Engineer: A binder for this Staphylococcus LysR substrate-binding domain-containing protein must satisfy the backbone hydrogen bonds of its strands while fitting both greasy and charged side chains.

The target is: MYKWAEKKEALIQQRLSIKIESNTQILLDHLHNGDIDVVIGDITATENNQLYSKVLYREKYMVVFPRTSDLRLSDSIFASNLINEKILLLNPPCDTLSFIQKHLSKTKMNLEHKNDLESILASVNAEQGITIIPQSLIIRVESMNLLIRELENHSREVGLIAYNKEILQKVWSILSEYIV

The starting 69-residue minibinder is: MPPDDANDIRIALAGEVGLPFPAPLSPRTDDDRVLEVSVRERSDRSYDVFFRYRSRRGSRVPLPFPPRR

The predicted pose of the binder on its target:
């Protein structure tokens, strides 16, 4: 009769090849084509029931504006408060534009696009408009003399998206141990 | 799946994701099985994270060899 050997400790090596680019929808196309294994993006943008997902965090959308803006006079900002504002966003493709088009389509907004967040924030600081960003990016603003308010009733879920449940679960267990 | 690439997982983050990559990838637990976490930055928006750890949970399985290259 055999006993199973007590498994000795084994060295495990795992590589995560990580890139930051584009928006969720384009990355879902890359996932579908087999170019990547996992997307981290806006889970509320996916409609495909063959995909597995796990929420990493939920966050509000935030309005960022200069201290001279009349927006400072309100405790709460609704999409209707923004109809006369120039709203600076990243160049498409970007998830914030997709969110606005999907969820704020009935509110006409004056949109202008910039190449990067730093350019957007510099333009807001120069009183050339306002912006909307996810709450998790507020750290990029806190060193600036700008005001920040929630956009009422608007949030998103960010998480992992994959076709392979085993890969998804493995990445989840790694990231949840080290990130949150 | 090809075994040579079995330990590489390709991950893409959408550009407006606010995760703190790569800087604070330290073990946040008392788990002394994590031997090493290292980061190689390829650009400001592209990097590799390497994990080396020791499995300490006992099991009744044949001994594996970790991939080496």
């Amino acid at each position: 009769m055999y006993k199973w050997a007590e498994k000795k400790e084994a060295l495990i090596q795992q590589r995560l090849s990580i890139k930051i680019e584009s928006n969720t929808q384009i990355l879902l196309d890359h996932l579908h084509n087999g170019d990547i294994d996992v997307v981290i993006g806006d889970i509320t943008a996916t409609e495909n029931n063959q995909l597995y997902s796990k929420v990493l965090y939920r966050e509000k959308y935030m309005v960022v504006f200069p201290r001279t803006s009349d927006l400072r006079l309100s405790d709460s900002i609704f999409a209707s408060n923004l109809i006369n504002e120039k709203i600076l966003l990243l160049n498409p493709p970007c998830d914030t534009l997709s969110f606005i088009q999907k969820h704020l389509s009935k509110t006409k907004m004056n949109l202008e696009h910039k190449n990067d967040l730093e350019s957007i924030l510099a333009s807001v600081n120069a009183e050339q408009g306002i912006t909307i960003i996810p709450q998790s990016l507020i750290i990029r603003v806190e060193s600036m003399n700008l005001l920040i308010r929630e956009l009422e009733n608007h949030s998103r879920e960010v998480g992992l998206i994959a076709y392979n449940k085993e890969i998804l679960q493995k990445v989840w267990s790694i990231l949840s141990e080290y990130i949150v | 799946m090809p075994p040579d690439d079995a330990n590489d997982i390709r991950i893409a983050l959408a550009g407006e994701v606010g995760l703190p990559f790569p800087a604070p990838l330290s073990p946040r637990t008392d788990d002394d099985r994590v031997l090493e976490v290292s980061v190689r930055e390829r650009s400001d928006r592209s990097y590799d994270v390497f994990f080396r750890y020791r499995s300490r949970r006992g099991s009744r399985v044949p001994l594996p060899f970790p991939p080496r290259r």

Analyst: All structures and binding effects here are computed, with none tested experimentally. Each variant swaps binder residues in the reference, the best design so far.

Engineer: Would Leu13→Met/Gly15→His outcompete the starting design?

Analyst: No, it is predicted to lose badly. In the reference, Leu13 on the binder's first strand rests against target Ile20 and Ile40, and Gly15 bonds to target Ser22's backbone. The variant cannot be placed reliably, so contacts cannot explain the loss.

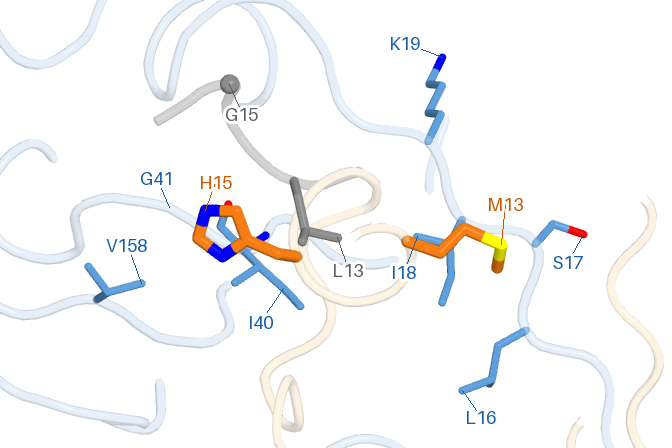
Leu13→Met/Gly15→His overlaid on the reference pose, with old side chains gray, new ones orange and target residues, including Ile18 and Ile40, blue. These views use one predicted model apiece and draw its polar contacts as dashes; the text goes by what most predictions agree on, which may be fewer bonds.

Engineer: What does Asp4→Tyr/Ala12→Gly/Leu35→Ala do to binding?

Analyst: It enhances predicted binding and becomes the reference. Loop residue Tyr4 meets target Asp37, Asn164 and Ile167, where aspartate has no lasting partner. Gly12 gives up packing against target Lys19, Leu27 and Ile36 but keeps its backbone pairing, while position 35 stays peripheral. The added ring may help, though no swap is isolated.

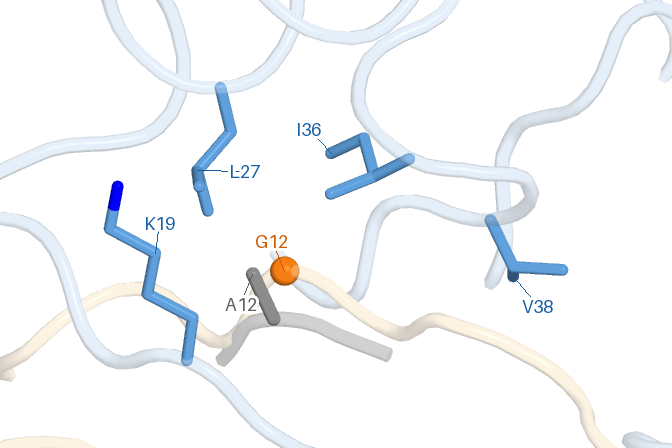
Ala12→Gly beside target Lys19, Leu27, Ile36 and Val38.

Engineer: Is Ala14→Pro/Phe51→Lys/Arg60→Lys going to bind worse?

Analyst: Yes, far worse in the model. Proline has no amide hydrogen, and position 14 loses its backbone bond to target Ile40. On the third strand, Lys51 trades hydrophobic packing and pairing with target Gln14 for a salt bridge to target Glu177. Position 60 moves from target Trp4 to Lys8. Disrupted pairing on both strands is a likely cause.

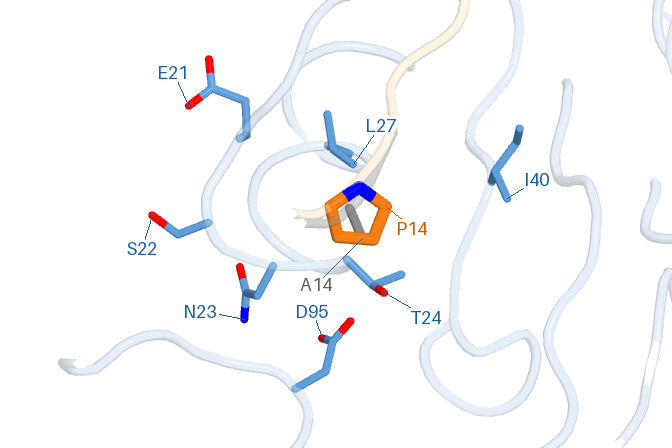
Ala14→Pro near target Asn23, Leu27 and Ile40.

Engineer: If the binder carried Ile11→Trp/Arg60→Tyr/Pro62→Ala, would binding get stronger?

Analyst: No, it is expected to weaken sharply. Strand residue Ile11 sits among target Leu16, Ile40 and Val171. Tryptophan touches more of that surface but may crowd it. Both loop swaps also forfeit contact with target Trp4.

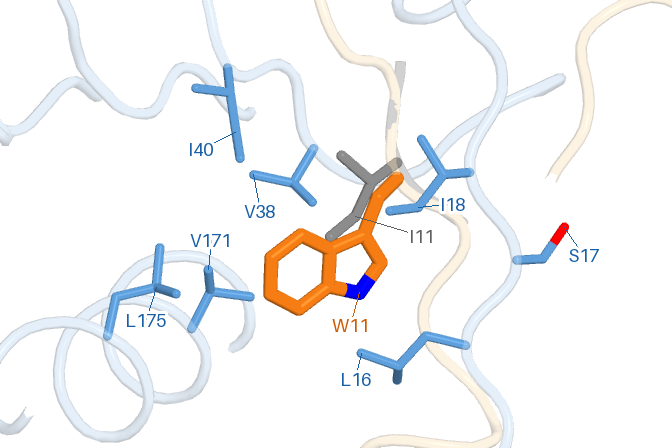
Ile11→Trp among target Leu16, Ile40, Val171 and Leu175.

Engineer: With Ala14→Met/Glu16→Ile/Pro20→Trp, would binding suffer?

Analyst: Yes, predicted binding suffers. Loop residue Glu16 hydrogen-bonds to target Asp95 and Thr96, which isoleucine's side chain cannot do. That loss plausibly outweighs Met14 reaching target Arg156 and Val158, and Trp20 reaching target Ile179.

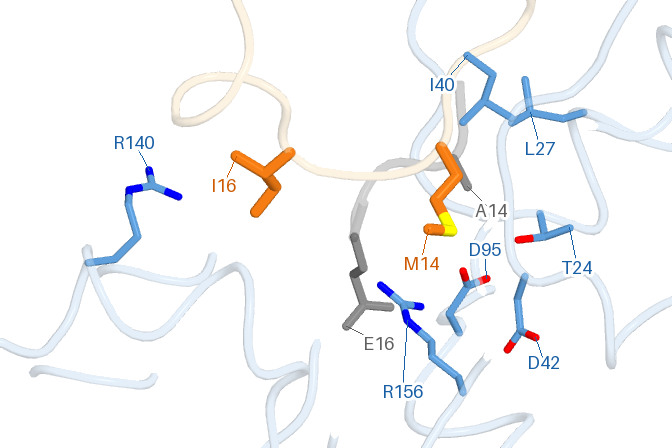
Ala14→Met/Glu16→Ile near target Ile40, Asp95 and Arg156.

Engineer: Would Arg10→Asn/Tyr47→Leu outcompete the reference?

Analyst: No, the prediction is that it loses. Both strand positions keep their backbone pairing, but the short, neutral Asn10 lacks arginine's salt bridge to target Asp37 and its bonds to the target backbone at Gly34 and Asp35. Leu47 loses the ring's contact with target Ile18 and Ile20. Either could matter.

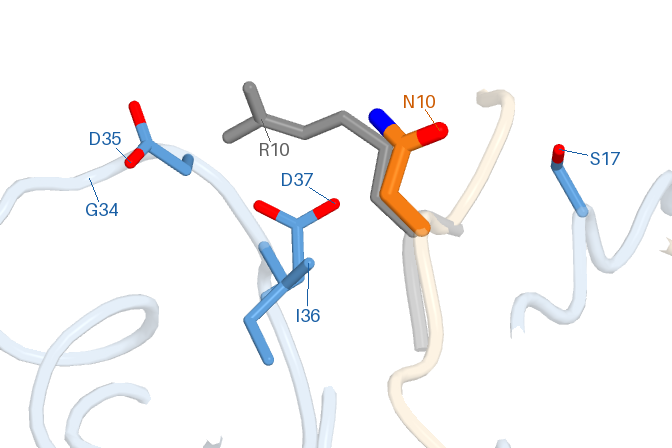
Arg10→Asn beside target Gly34, Asp35 and Asp37.

Engineer: How does Arg54→Lys/Phe65→Tyr affect binding?

Analyst: It leaves modelled binding about unchanged, so the reference stays. Arg54 only grazes target Leu11 here, and neither Lys54 nor either ring at loop position 65 holds a contact.

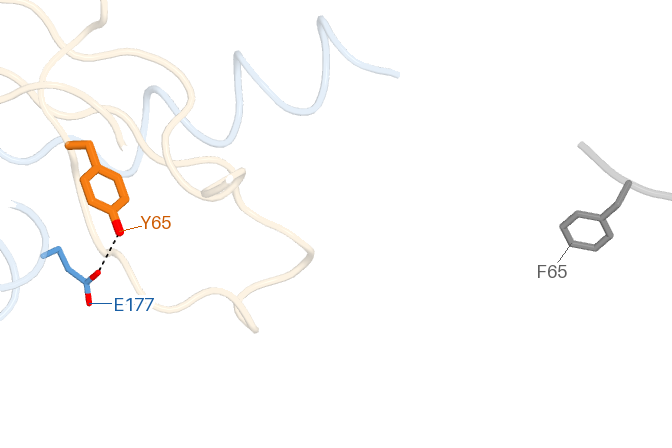
Phe65→Tyr with target Glu177, the earlier binder overlaid on the variant's pose.

Engineer: Is Arg28→Met/Phe51→Ile going to bind worse?

Analyst: No, it is predicted to bind better, and it becomes the reference. On the binder's helix, Met28 lies against target Tyr178, where arginine has no stable contact. Ile51 keeps its backbone bond to target Gln14 but loses packing against target Leu16, Ile174 and Tyr178. The ring thus seems dispensable here, and methionine against an aromatic residue may supply the gain, though the swaps are not separated.

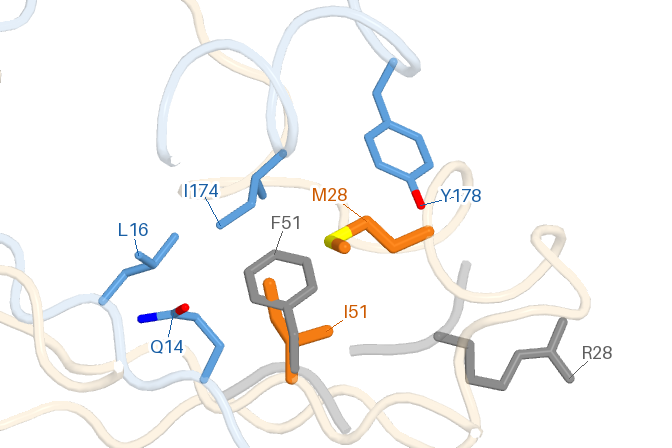
Arg28→Met/Phe51→Ile near target Gln14, Leu16, Ile174 and Tyr178.

Engineer: If the binder carried Arg33→Glu/Phe50→Leu/Arg54→His, would binding strengthen?

Analyst: No, computed binding weakens instead. Reversing the charge at loop position 33 removes a salt bridge to target Glu177, a plausible cause. Leu50 still touches target Arg15, and His54 settles against target Leu11.

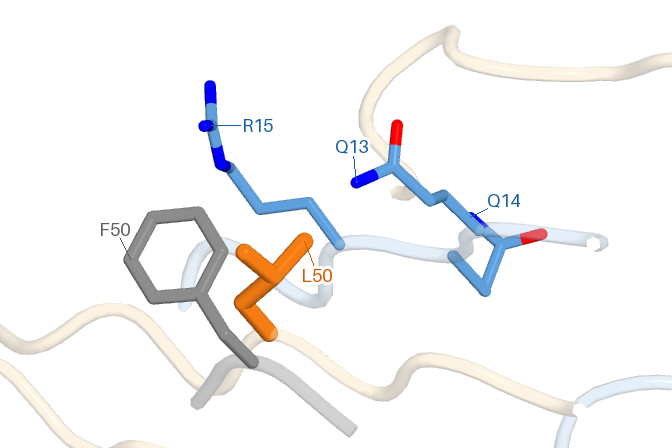
Phe50→Leu beside target Gln13, Gln14 and Arg15.

Engineer: Would binding suffer with Ala14→Leu/Pro66→Arg?

Analyst: No, it is expected to hold steady, and the reference stays. Leu14 keeps the backbone bond to target Ile40 and adds contact with target Ser22, Gly41 and Asp95, while binder Glu16 loses its bond to that aspartate. These changes may cancel. Position 66 remains off the interface.

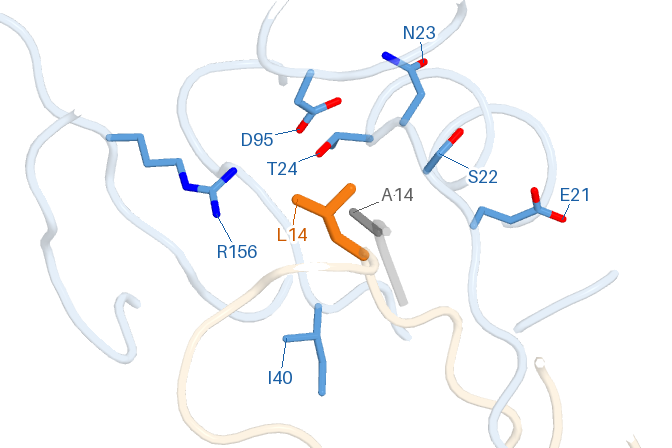
Ala14→Leu near target Ser22, Asn23, Ile40 and Asp95.

Engineer: Would Ile11→Leu/Arg57→Asp outcompete the reference?

Analyst: No, it is predicted to lose by a wide margin. Loop residue Arg57 has no lasting contact, so suspicion falls on Ile11, whose beta-branched shape suits a strand. With no trustworthy pose, that remains a guess, and the charge reversal could contribute.

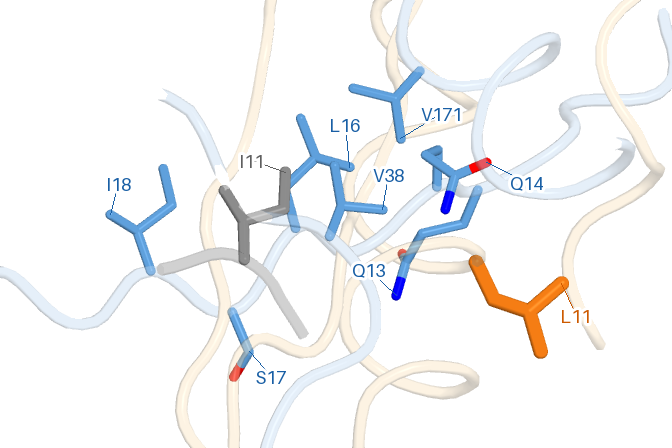
Ile11→Leu overlaid on the reference pose, near target Leu16, Val38 and Val171.

Engineer: What does Pro24→Met/Ser59→Arg do to binding?

Analyst: It improves modelled binding, and both swaps carry forward. Unlike proline, helix residue Met24 reaches target Tyr178 and Ile179, plausibly extending the nonpolar patch beside binder Met28. Arg59 finds no steady partner, and the serine it replaces only brushes the target.

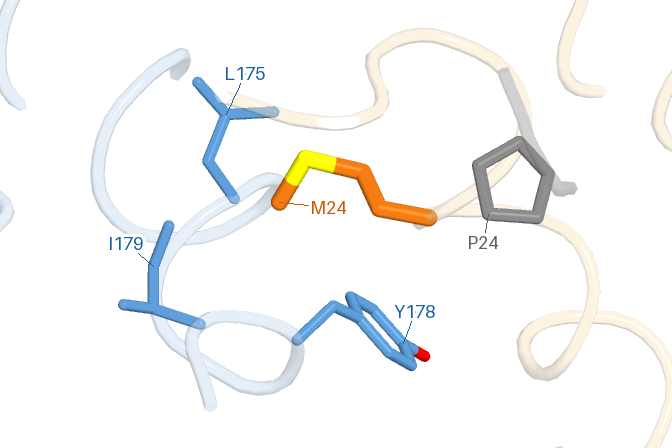
Pro24→Met near target Leu175, Tyr178 and Ile179, the earlier binder overlaid on the variant's pose.

Engineer: Is Pro3→Ile/Phe50→Thr going to bind worse?

Analyst: No, about equally by prediction, so neither swap is kept. Position 3 stays unengaged. Thr50 retains contact with target Gln13 but not Arg15, suggesting that this strand position needs no ring.

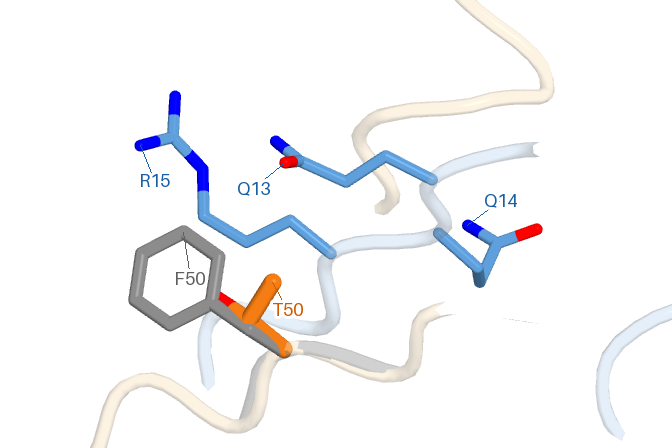
Phe50→Thr beside target Gln13, Gln14 and Arg15.

Engineer: If the binder carried Arg10→Trp/Asp48→Trp, would binding get stronger?

Analyst: No, predicted binding weakens greatly. Both strand positions lose salt bridges, Arg10 to target Asp37 and Asp48 to target Arg15. The tryptophans lie against target Ser17 and nearby residues, but their bulk apparently cannot replace matched charges.

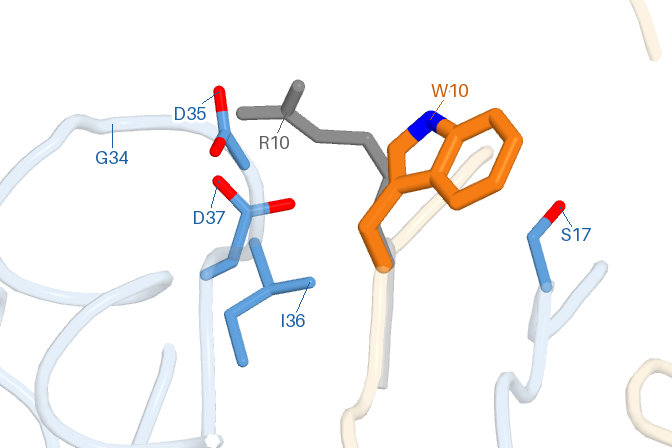
Arg10→Trp near target Ser17, Ile36 and Asp37.

Engineer: With Leu13→Glu/Arg54→Leu, would binding suffer?

Analyst: Yes, severely in the model, and the pose shifts. Glu13 keeps its backbone pairing but loses contact with target Ile18 and Ile20, and a carboxylate among isoleucines is probably costly. Leu54 also exchanges a salt bridge to target Glu9, present in this reference, for contact with target Leu11.

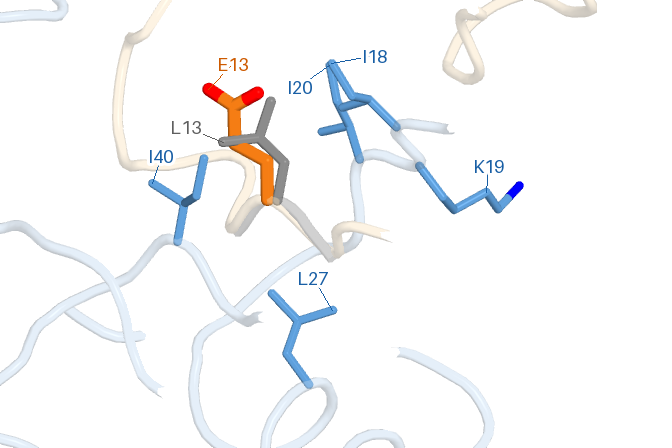
Leu13→Glu among target Ile18, Ile20 and Ile40.

Engineer: Which design comes out best overall?

Analyst: The one carrying Asp4→Tyr/Ala12→Gly/Pro24→Met/Arg28→Met/Leu35→Ala/Phe51→Ile/Ser59→Arg. It is predicted to bind far better than the start, with a confidently modelled interface.

Its sequence is: MPPYDANDIRIGLAGEVGLPFPAMLSPMTDDDRVAEVSVRERSDRSYDVFIRYRSRRGRRVPLPFPPRR

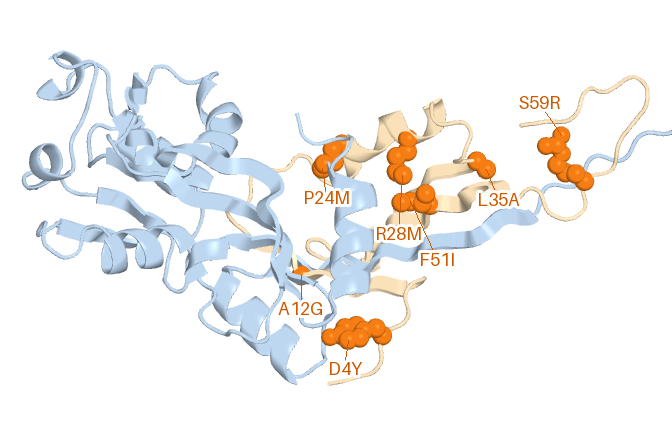
The final complex, with the target pale blue, the binder pale orange and side chains that differ from the start as orange spheres.

Engineer: What does this target want from a binder?

Analyst: The predictions favor two binder strands paired with the target's backbone, around positions 8–14 and 47–55. They favor aliphatic Ile11 and Leu13 against the target's hydrophobic residues, Arg10 and Asp48 opposite complementary charges, and a hydrogen-bond acceptor such as Glu16 near target Thr96. The improved designs add a ring at binder position 4 and methionines at 24 and 28 against target Tyr178, though each arrives with other swaps.

Binder positions 12, 50 and 51 can accept smaller side chains, and 14 can accept leucine. The predictions argue against interrupting strand pairing, reshaping Ile11, putting charge at position 13, or giving up the polar contacts of Arg10, Glu16 and Asp48.